Side-chain variants of a minibinder against a Bacteroidota SnoaL-like domain-containing protein

The site on this SnoaL-like domain-containing protein from Bacteroidota posed a problem of mixed chemistry. Aromatic and aliphatic side chains lay near acidic residues and exposed loop backbone, so a binder had to cover nonpolar surface while leaving polar groups with partners or access to water.

Target sequence: MKLPENIAGLIKAQNDSDSTAFANYFTAHATVSDEGSSYSGRDQIKEWIQAAAKKYTMQVTPIDFNQNGSKAKLTVEVSGSFPGSPAVMAYHLELDGNAISGLQITG

Starting 67-residue minibinder: SEEERLEREMHRLAEELDRYRKAGRPPPRELVEAFRRVVDEYRRAGFNLARPGQLMRIMLRRWLPDQ

Here is the predicted structure of the unmutated complex.
Amino acid sequence: MKLPENIAGLIKAQNDSDSTAFANYFTAHATVSDEGSSYSGRDQIKEWIQAAAKKYTMQVTPIDFNQNGSKAKLTVEVSGSFPGSPAVMAYHLELDGNAISGLQITG
Amino acid sequence: SEEERLEREMHRLAEELDRYRKAGRPPPRELVEAFRRVVDEYRRAGFNLARPGQLMRIMLRRWLPDQ
């Protein structure tokens, strides 16, 4: 599957457990949201992505990608040592040029 | 902290539930209800379920799909 470089880089950073690189794919005021809760700005996003990796192995594999203008949906399979593995999730992305201004994860 | 303690308990219970699933056996009702109670306690204390990361979503959906 062919992904834009920023999306492929985001997933690589997540899989490498490089939370600094992950957060740097976002704009300075970007948000990550889940079920009415949000993390705003790169520091909070970095802390958010670190939380799951503390205890379990995790690998994110893209399985589908669609983009319409500034909105994109990346479907991934998340697998690893965590209870409930594997699972399919959707990353709903808002883009600002090559940077990410918003991410919502559903599944 | 109380948040960290509850998060650790949620992970512990989810791991026990998953051992039943991997063994092909239904988990005891008490175990599912213990997991529900810890999740409810976490929410009632005002803690954000999204804070533990994206994997919490997977665990909740698998065992507490009405959440």

All structures and binding effects were computed, and none was measured. Each mutant was made from and compared with the current lead, initially the starting design.

Gly53→Leu, in the binder loop before helix 3, was predicted to impair binding. The glycine had only grazed target Ala51 and Ala52, and the mutant could not be placed reliably. The loop may have needed glycine's small size or backbone freedom.

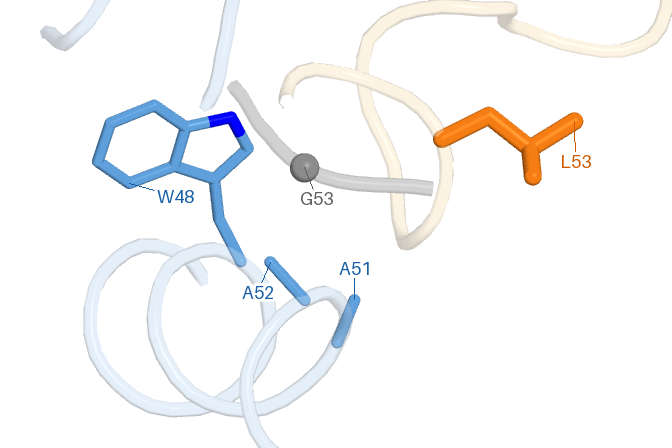
Gly53→Leu overlaid on the earlier pose near target Trp48, Ala51 and Ala52, with the old residue gray, the new orange and the target's blue. Dashes in these pictures mark polar contacts in a single prediction; only those that persist from model to model count as bonds in the text.

Gln54→Met, in helix 3, left predicted binding essentially unchanged and was not kept. Glutamine had hydrogen-bonded to target Gln14 and Tyr91 and rested against Met58 and Ile105. Methionine lost those bonds but packed against target Met58, Met89, Tyr91 and Ile105, while binder Arg51 lost its backbone hydrogen bond to target Tyr39. Broader nonpolar contact plausibly offset the polar losses.

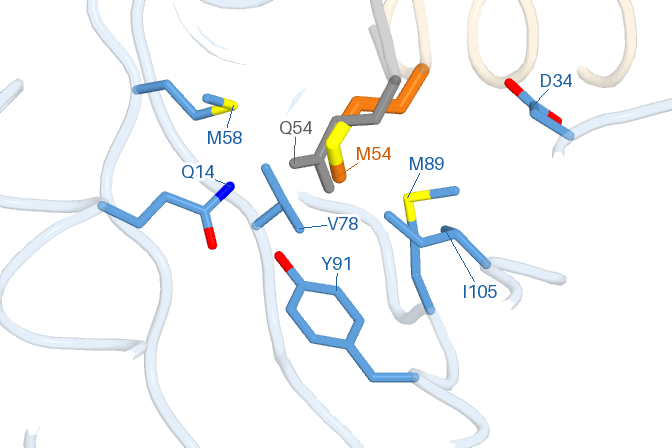
Gln54→Met among target Gln14, Met58, Met89, Tyr91 and Ile105.

The double swap Ala14→Tyr/Arg51→Met was expected to hurt. Ala14, in helix 1, had sat against target Pro83, and loop residue Arg51 had bonded to target Tyr39 through its backbone. No dependable model of the complex emerged. Because methionine retained the same backbone groups, crowding by tyrosine seemed the likelier cause, although neither swap was tested alone.

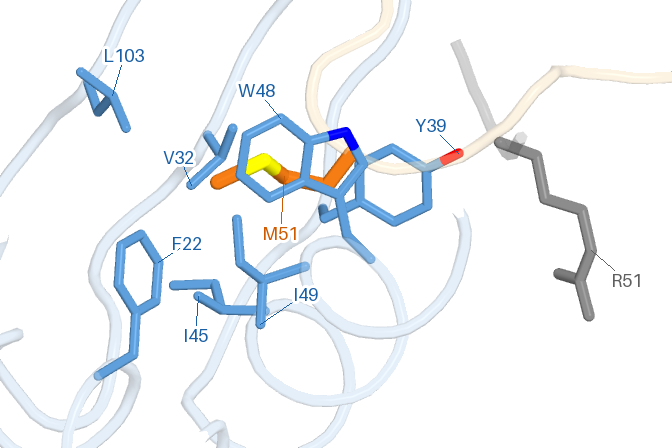
Arg51→Met overlaid on the earlier pose near target Tyr39, Ile45 and Trp48.

Arg51→Ala/Arg57→Ile was computed to be unfavorable. Besides shortening the loop residue beside target Tyr39, it removed a helix 3 arginine that had formed salt bridges with target Asp34 and Glu35 and lain along Glu35 and Met89. The mutant's placement was uncertain. Short, β-branched isoleucine may have fitted that helical position poorly, but the two effects could not be separated.

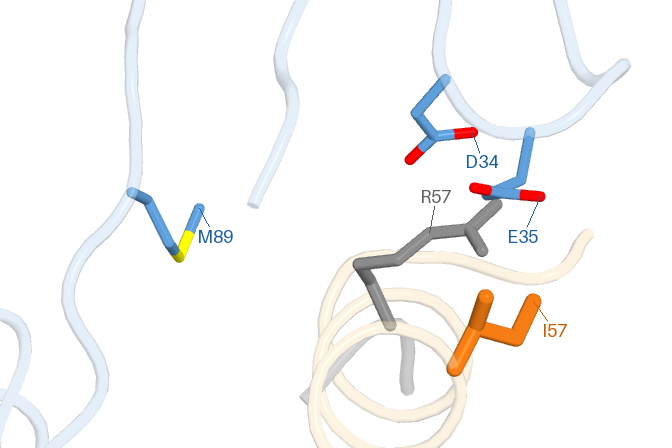
Arg57→Ile beside target Asp34, Glu35 and Met89.

For Arg21→Met/Arg62→Trp, the prediction was a large loss of binding. Arg21, in helix 1, had hydrogen-bonded to the backbone of target Ser85, and Arg62, in helix 3, to that of Gly84 and Pro86. Arginine's long reach and multiple donors suit exposed carbonyls, and neither replacement offered that combination. With no reliable structure for the mutant, a weakened hold on this target loop remained an inference.

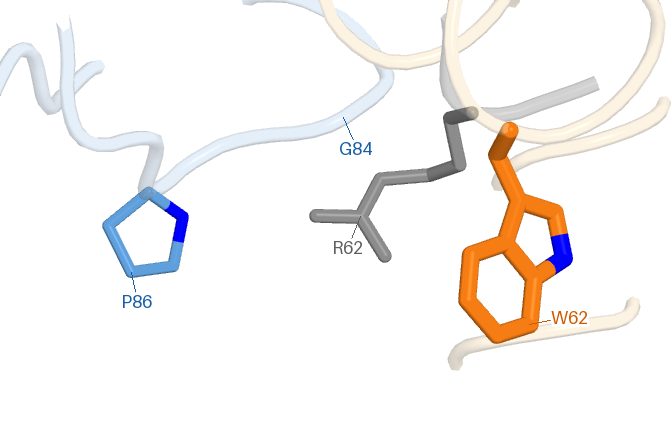
Arg62→Trp overlaid on the earlier pose near target Gly84 and Pro86.

Leu55→Pro was predicted to improve binding, and this mutant became the current lead. Near the start of helix 3, proline contacted target Tyr56, Met58 and Phe82, as leucine had. Elsewhere, binder Glu7 gained a salt bridge to target Lys55, and binder His11 exchanged contact with target Lys55 for Pro83. Target Tyr56 gained contact with binder Met59 but lost its packing and hydrogen bond with binder Glu15. Proline is often well tolerated in a helix's first turn, and it may have stiffened this junction while preserving nonpolar contact.

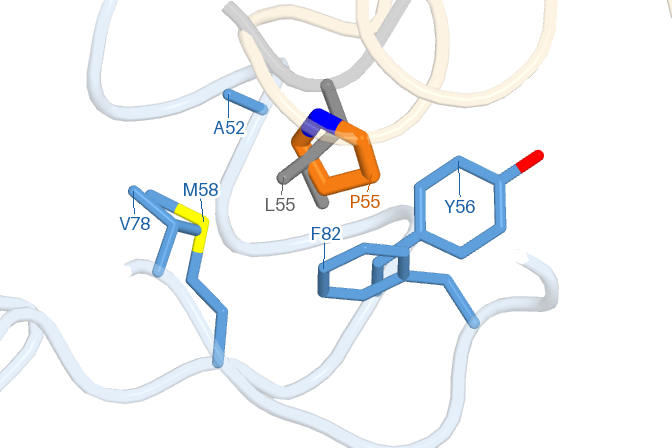
Leu55→Pro against target Tyr56, Met58 and Phe82.

Trp63→Phe, farther along helix 3, was expected to help and was carried forward with Pro55. Tryptophan had made no consistent contact with the target, whereas phenylalanine settled against target Pro83 and Gly84. The smaller ring presumably fitted more readily onto the proline ring and the unshielded glycine backbone.

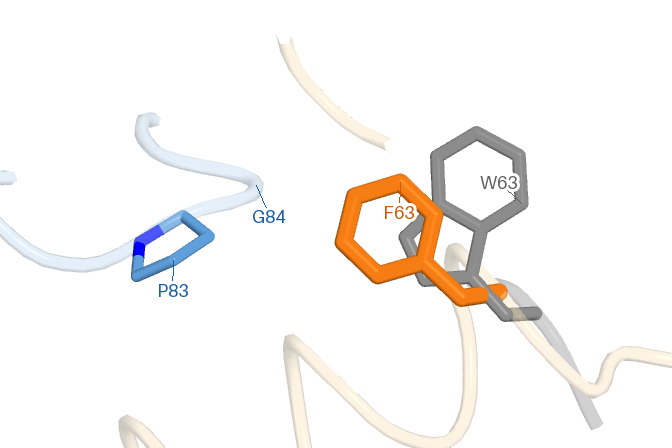
Trp63→Phe beside target Pro83 and Gly84.

Met59→Thr was computed to be strongly unfavorable. This helix 3 methionine had spanned target Tyr56 and Pro83, and without it the binder had no well-defined position. Threonine, shorter, more polar and a poorer helix former, probably could not supply the same nonpolar reach.

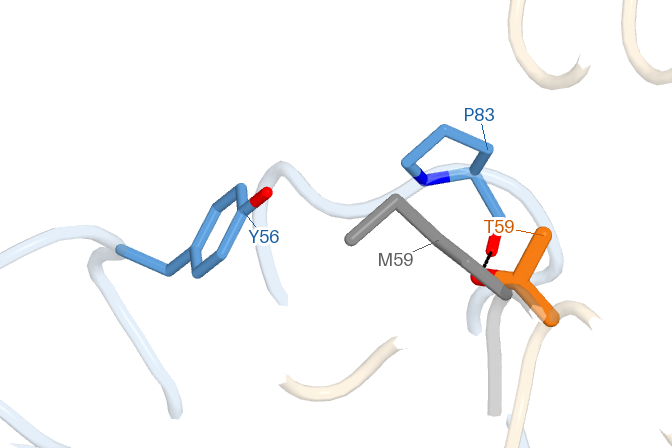
Met59→Thr near target Tyr56 and Pro83.

With Pro55→Ser, predicted binding was severely impaired. Proline had nestled against target Tyr56, Met58 and Phe82, but serine's contacts could not be established. Since both leucine and proline had been accommodated here, the patch appeared to require a nonpolar partner, which a small hydroxyl-bearing side chain would not provide.

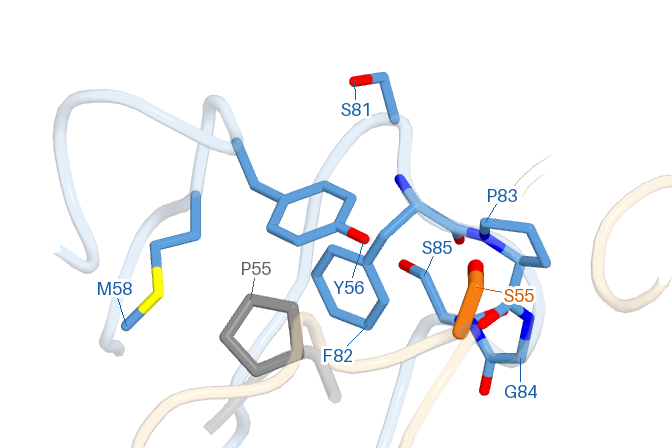
Pro55→Ser overlaid on the earlier pose near target Tyr56, Met58 and Phe82.

The helix 1 pair Glu7→Asp/Ala14→Lys was expected to hurt greatly. It shortened the acid paired with target Lys55 and put a long, charged side chain where alanine had met target Pro83. No trustworthy complex resulted. Together with the earlier tyrosine-containing mutant, this suggested limited room at binder position 14, though a second swap confounded both cases.

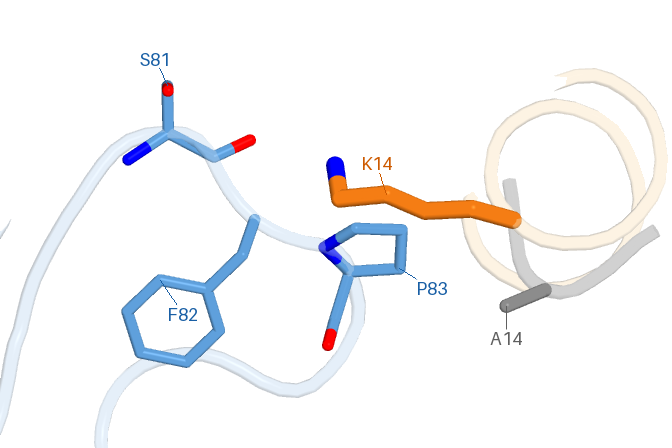
Ala14→Lys overlaid on the earlier pose near target Ser81, Phe82 and Pro83.

Glu15→Asp/Asn48→Asp was computed to be roughly neutral, so the current lead stood. In helix 1, the shorter Asp15 retained only a trace of glutamate's contact with target Pro83. In the binder loop, Asp48 kept the hydrogen bond to target Ser37 and added one to Tyr39. The loss and gain may have cancelled, or both may have mattered little.

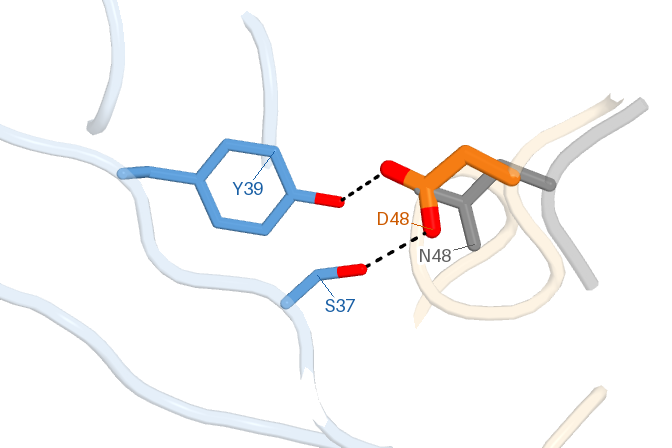
Asn48→Asp beside target Ser37 and Tyr39.

Asp18→Glu/Ile58→Pro was predicted to impair binding sharply. Asp18, in helix 1, had touched target Pro83 and hydrogen-bonded to the Gly84 backbone, while Ile58 had lain among target Val78, Phe82, Gly84, Ala87 and Met89. The mutant's binding mode was unresolved. Unlike position 55, position 58 lay beyond the first turn of helix 3, where proline would probably disrupt both the helix and its packing. A contribution from the longer acid could not be excluded.

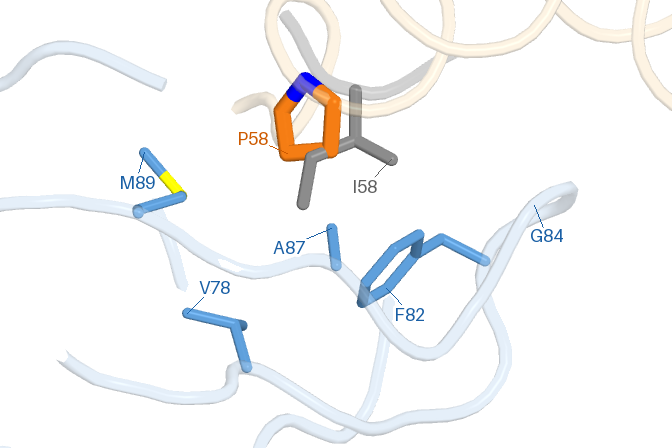
Ile58→Pro among target Val78, Phe82, Gly84, Ala87 and Met89.

Met59→Asp was expected to hurt substantially. It put a short, charged side chain where methionine had covered target Tyr56 and Pro83, and no credible arrangement was obtained. As with threonine, lost nonpolar contact was a likely cause, perhaps compounded by the cost of stripping water from a carboxylate.

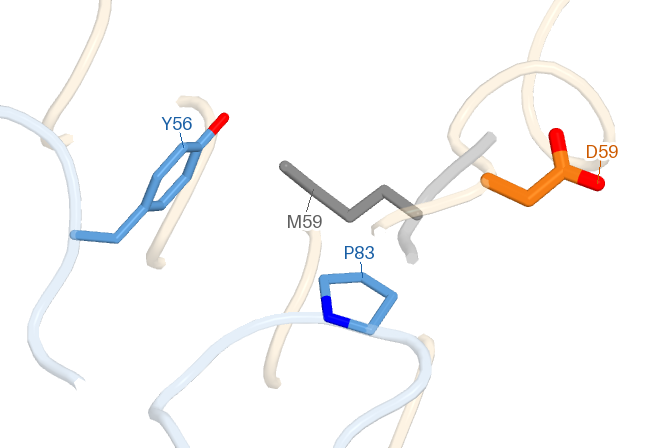
Met59→Asp near target Tyr56 and Pro83.

The adjacent loop swaps Arg51→Ala/Pro52→Gln were computed to be strongly favorable, and both joined the current lead. Arg51 had by then only skimmed target Tyr39, Ala51 and Ala52, whereas the new alanine restored the backbone hydrogen bond to Tyr39. Binder position 52 made only marginal contact before and after. In helix 1, His11 and Glu15 both gained hydrogen bonds to target Tyr56, and His11 returned from target Pro83 to Lys55. The salt bridge from binder Glu7 disappeared, as did the contact of binder Met59 with target Tyr56.

These scattered changes suggested that the altered loop let the binder seat differently. Neither swap could be credited alone, particularly as Arg51→Ala had also appeared in an unfavorable pair.

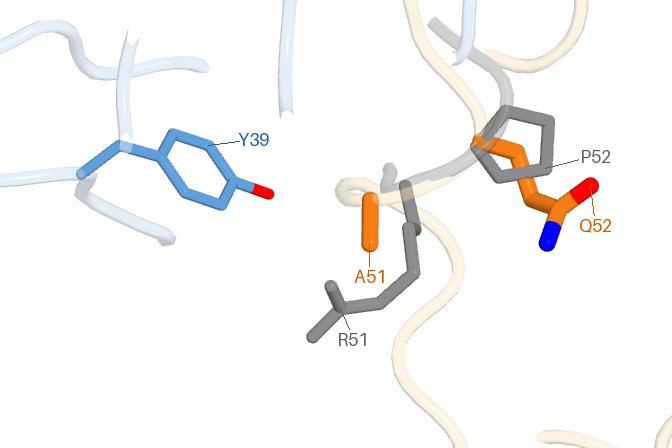
Arg51→Ala/Pro52→Gln beside target Tyr39.

Arg57→Met made no appreciable difference to predicted binding and was not retained. Methionine still lay against target Asp34 and Glu35 but lacked arginine's salt bridge to Glu35 and its contact with Met89, which binder Gln54 also lost. Binder Arg61 gave up hydrogen bonds to the backbone of target Val88 and Gly107 and paired with Asp34 and Glu35 instead. This arginine, one helical turn away, apparently compensated for the missing charge.

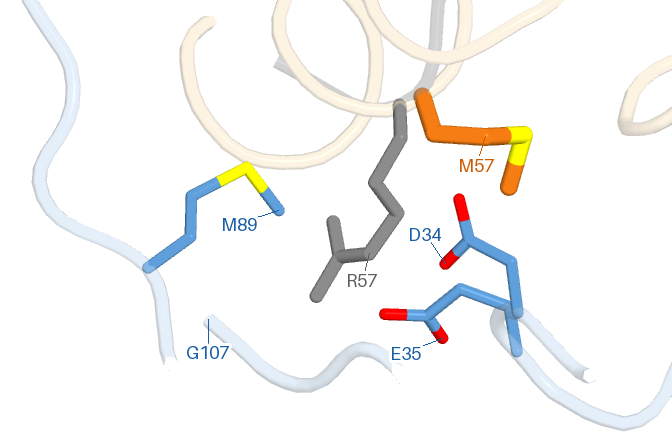
Arg57→Met with target Asp34, Glu35, Met89 and Gly107.

Ala51→Phe/Gln54→Pro was predicted to impair binding greatly. Phenylalanine leaned on target Tyr39 and Gln44 without the backbone hydrogen bond that alanine had made. Proline contacted target Trp48, Met58 and Met89 but could not replace glutamine's bonds to Gln14 and Tyr91. Binder Arg57 gained contact with target Ile105, while binder Asn48 and Arg61 lost hydrogen bonds to target Ser37 and Val88, respectively. Because methionine had been tolerated at position 54, an altered backbone or added loop bulk seemed a better explanation than the loss of glutamine's bonds alone.

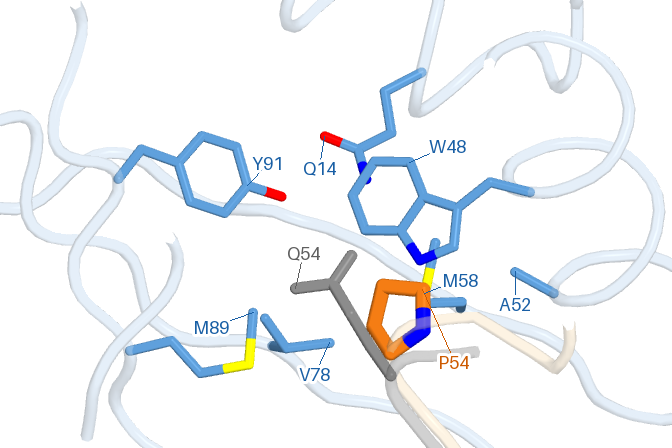
Gln54→Pro among target Gln14, Trp48, Met58, Met89 and Tyr91.

The best design overall carried Arg51→Ala/Pro52→Gln/Leu55→Pro/Trp63→Phe. Its interface was modelled with confidence, and its predicted binding was far better than that of the starting design.

Final sequence: SEEERLEREMHRLAEELDRYRKAGRPPPRELVEAFRRVVDEYRRAGFNLAAQGQPMRIMLRRFLPDQ

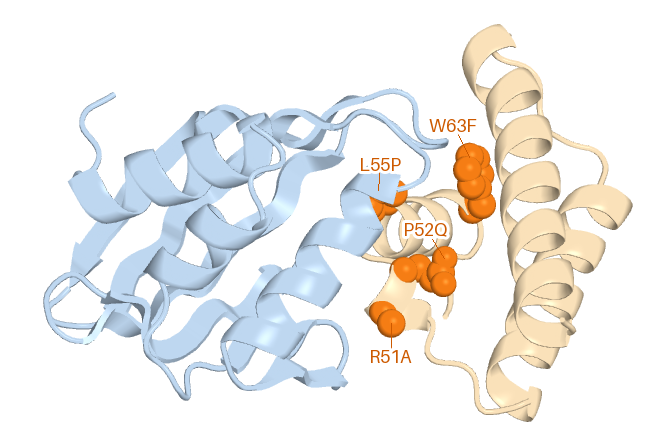
The final complex, with the target pale blue, the binder pale orange and side chains differing from the start as orange spheres.

Taken together, the predictions favored a nonpolar face on binder helix 3. It comprised proline at position 55 against target Tyr56, Met58 and Phe82, isoleucine at 58 among target Val78, Phe82 and Met89, and methionine at 59 and phenylalanine at 63 on target Pro83. Polar contacts surrounded this face. Binder Asp18, Arg21 and Arg62 bonded to the target backbone from Gly84 to Pro86, binder His11 and Glu15 to target Tyr56, and the binder loop, best with Ala51 and Gln52 together, to target Ser37 and Tyr39. Binder positions 54 and 57 accepted either their long polar side chains or methionine.

The predictions argued most directly against short polar residues at binder positions 55 and 59 and against leucine in place of Gly53. On the weaker evidence of paired swaps, they also disfavored large side chains at 14, isoleucine at 57, phenylalanine at 51, proline at 54 or 58, and the joint removal of Arg21 and Arg62.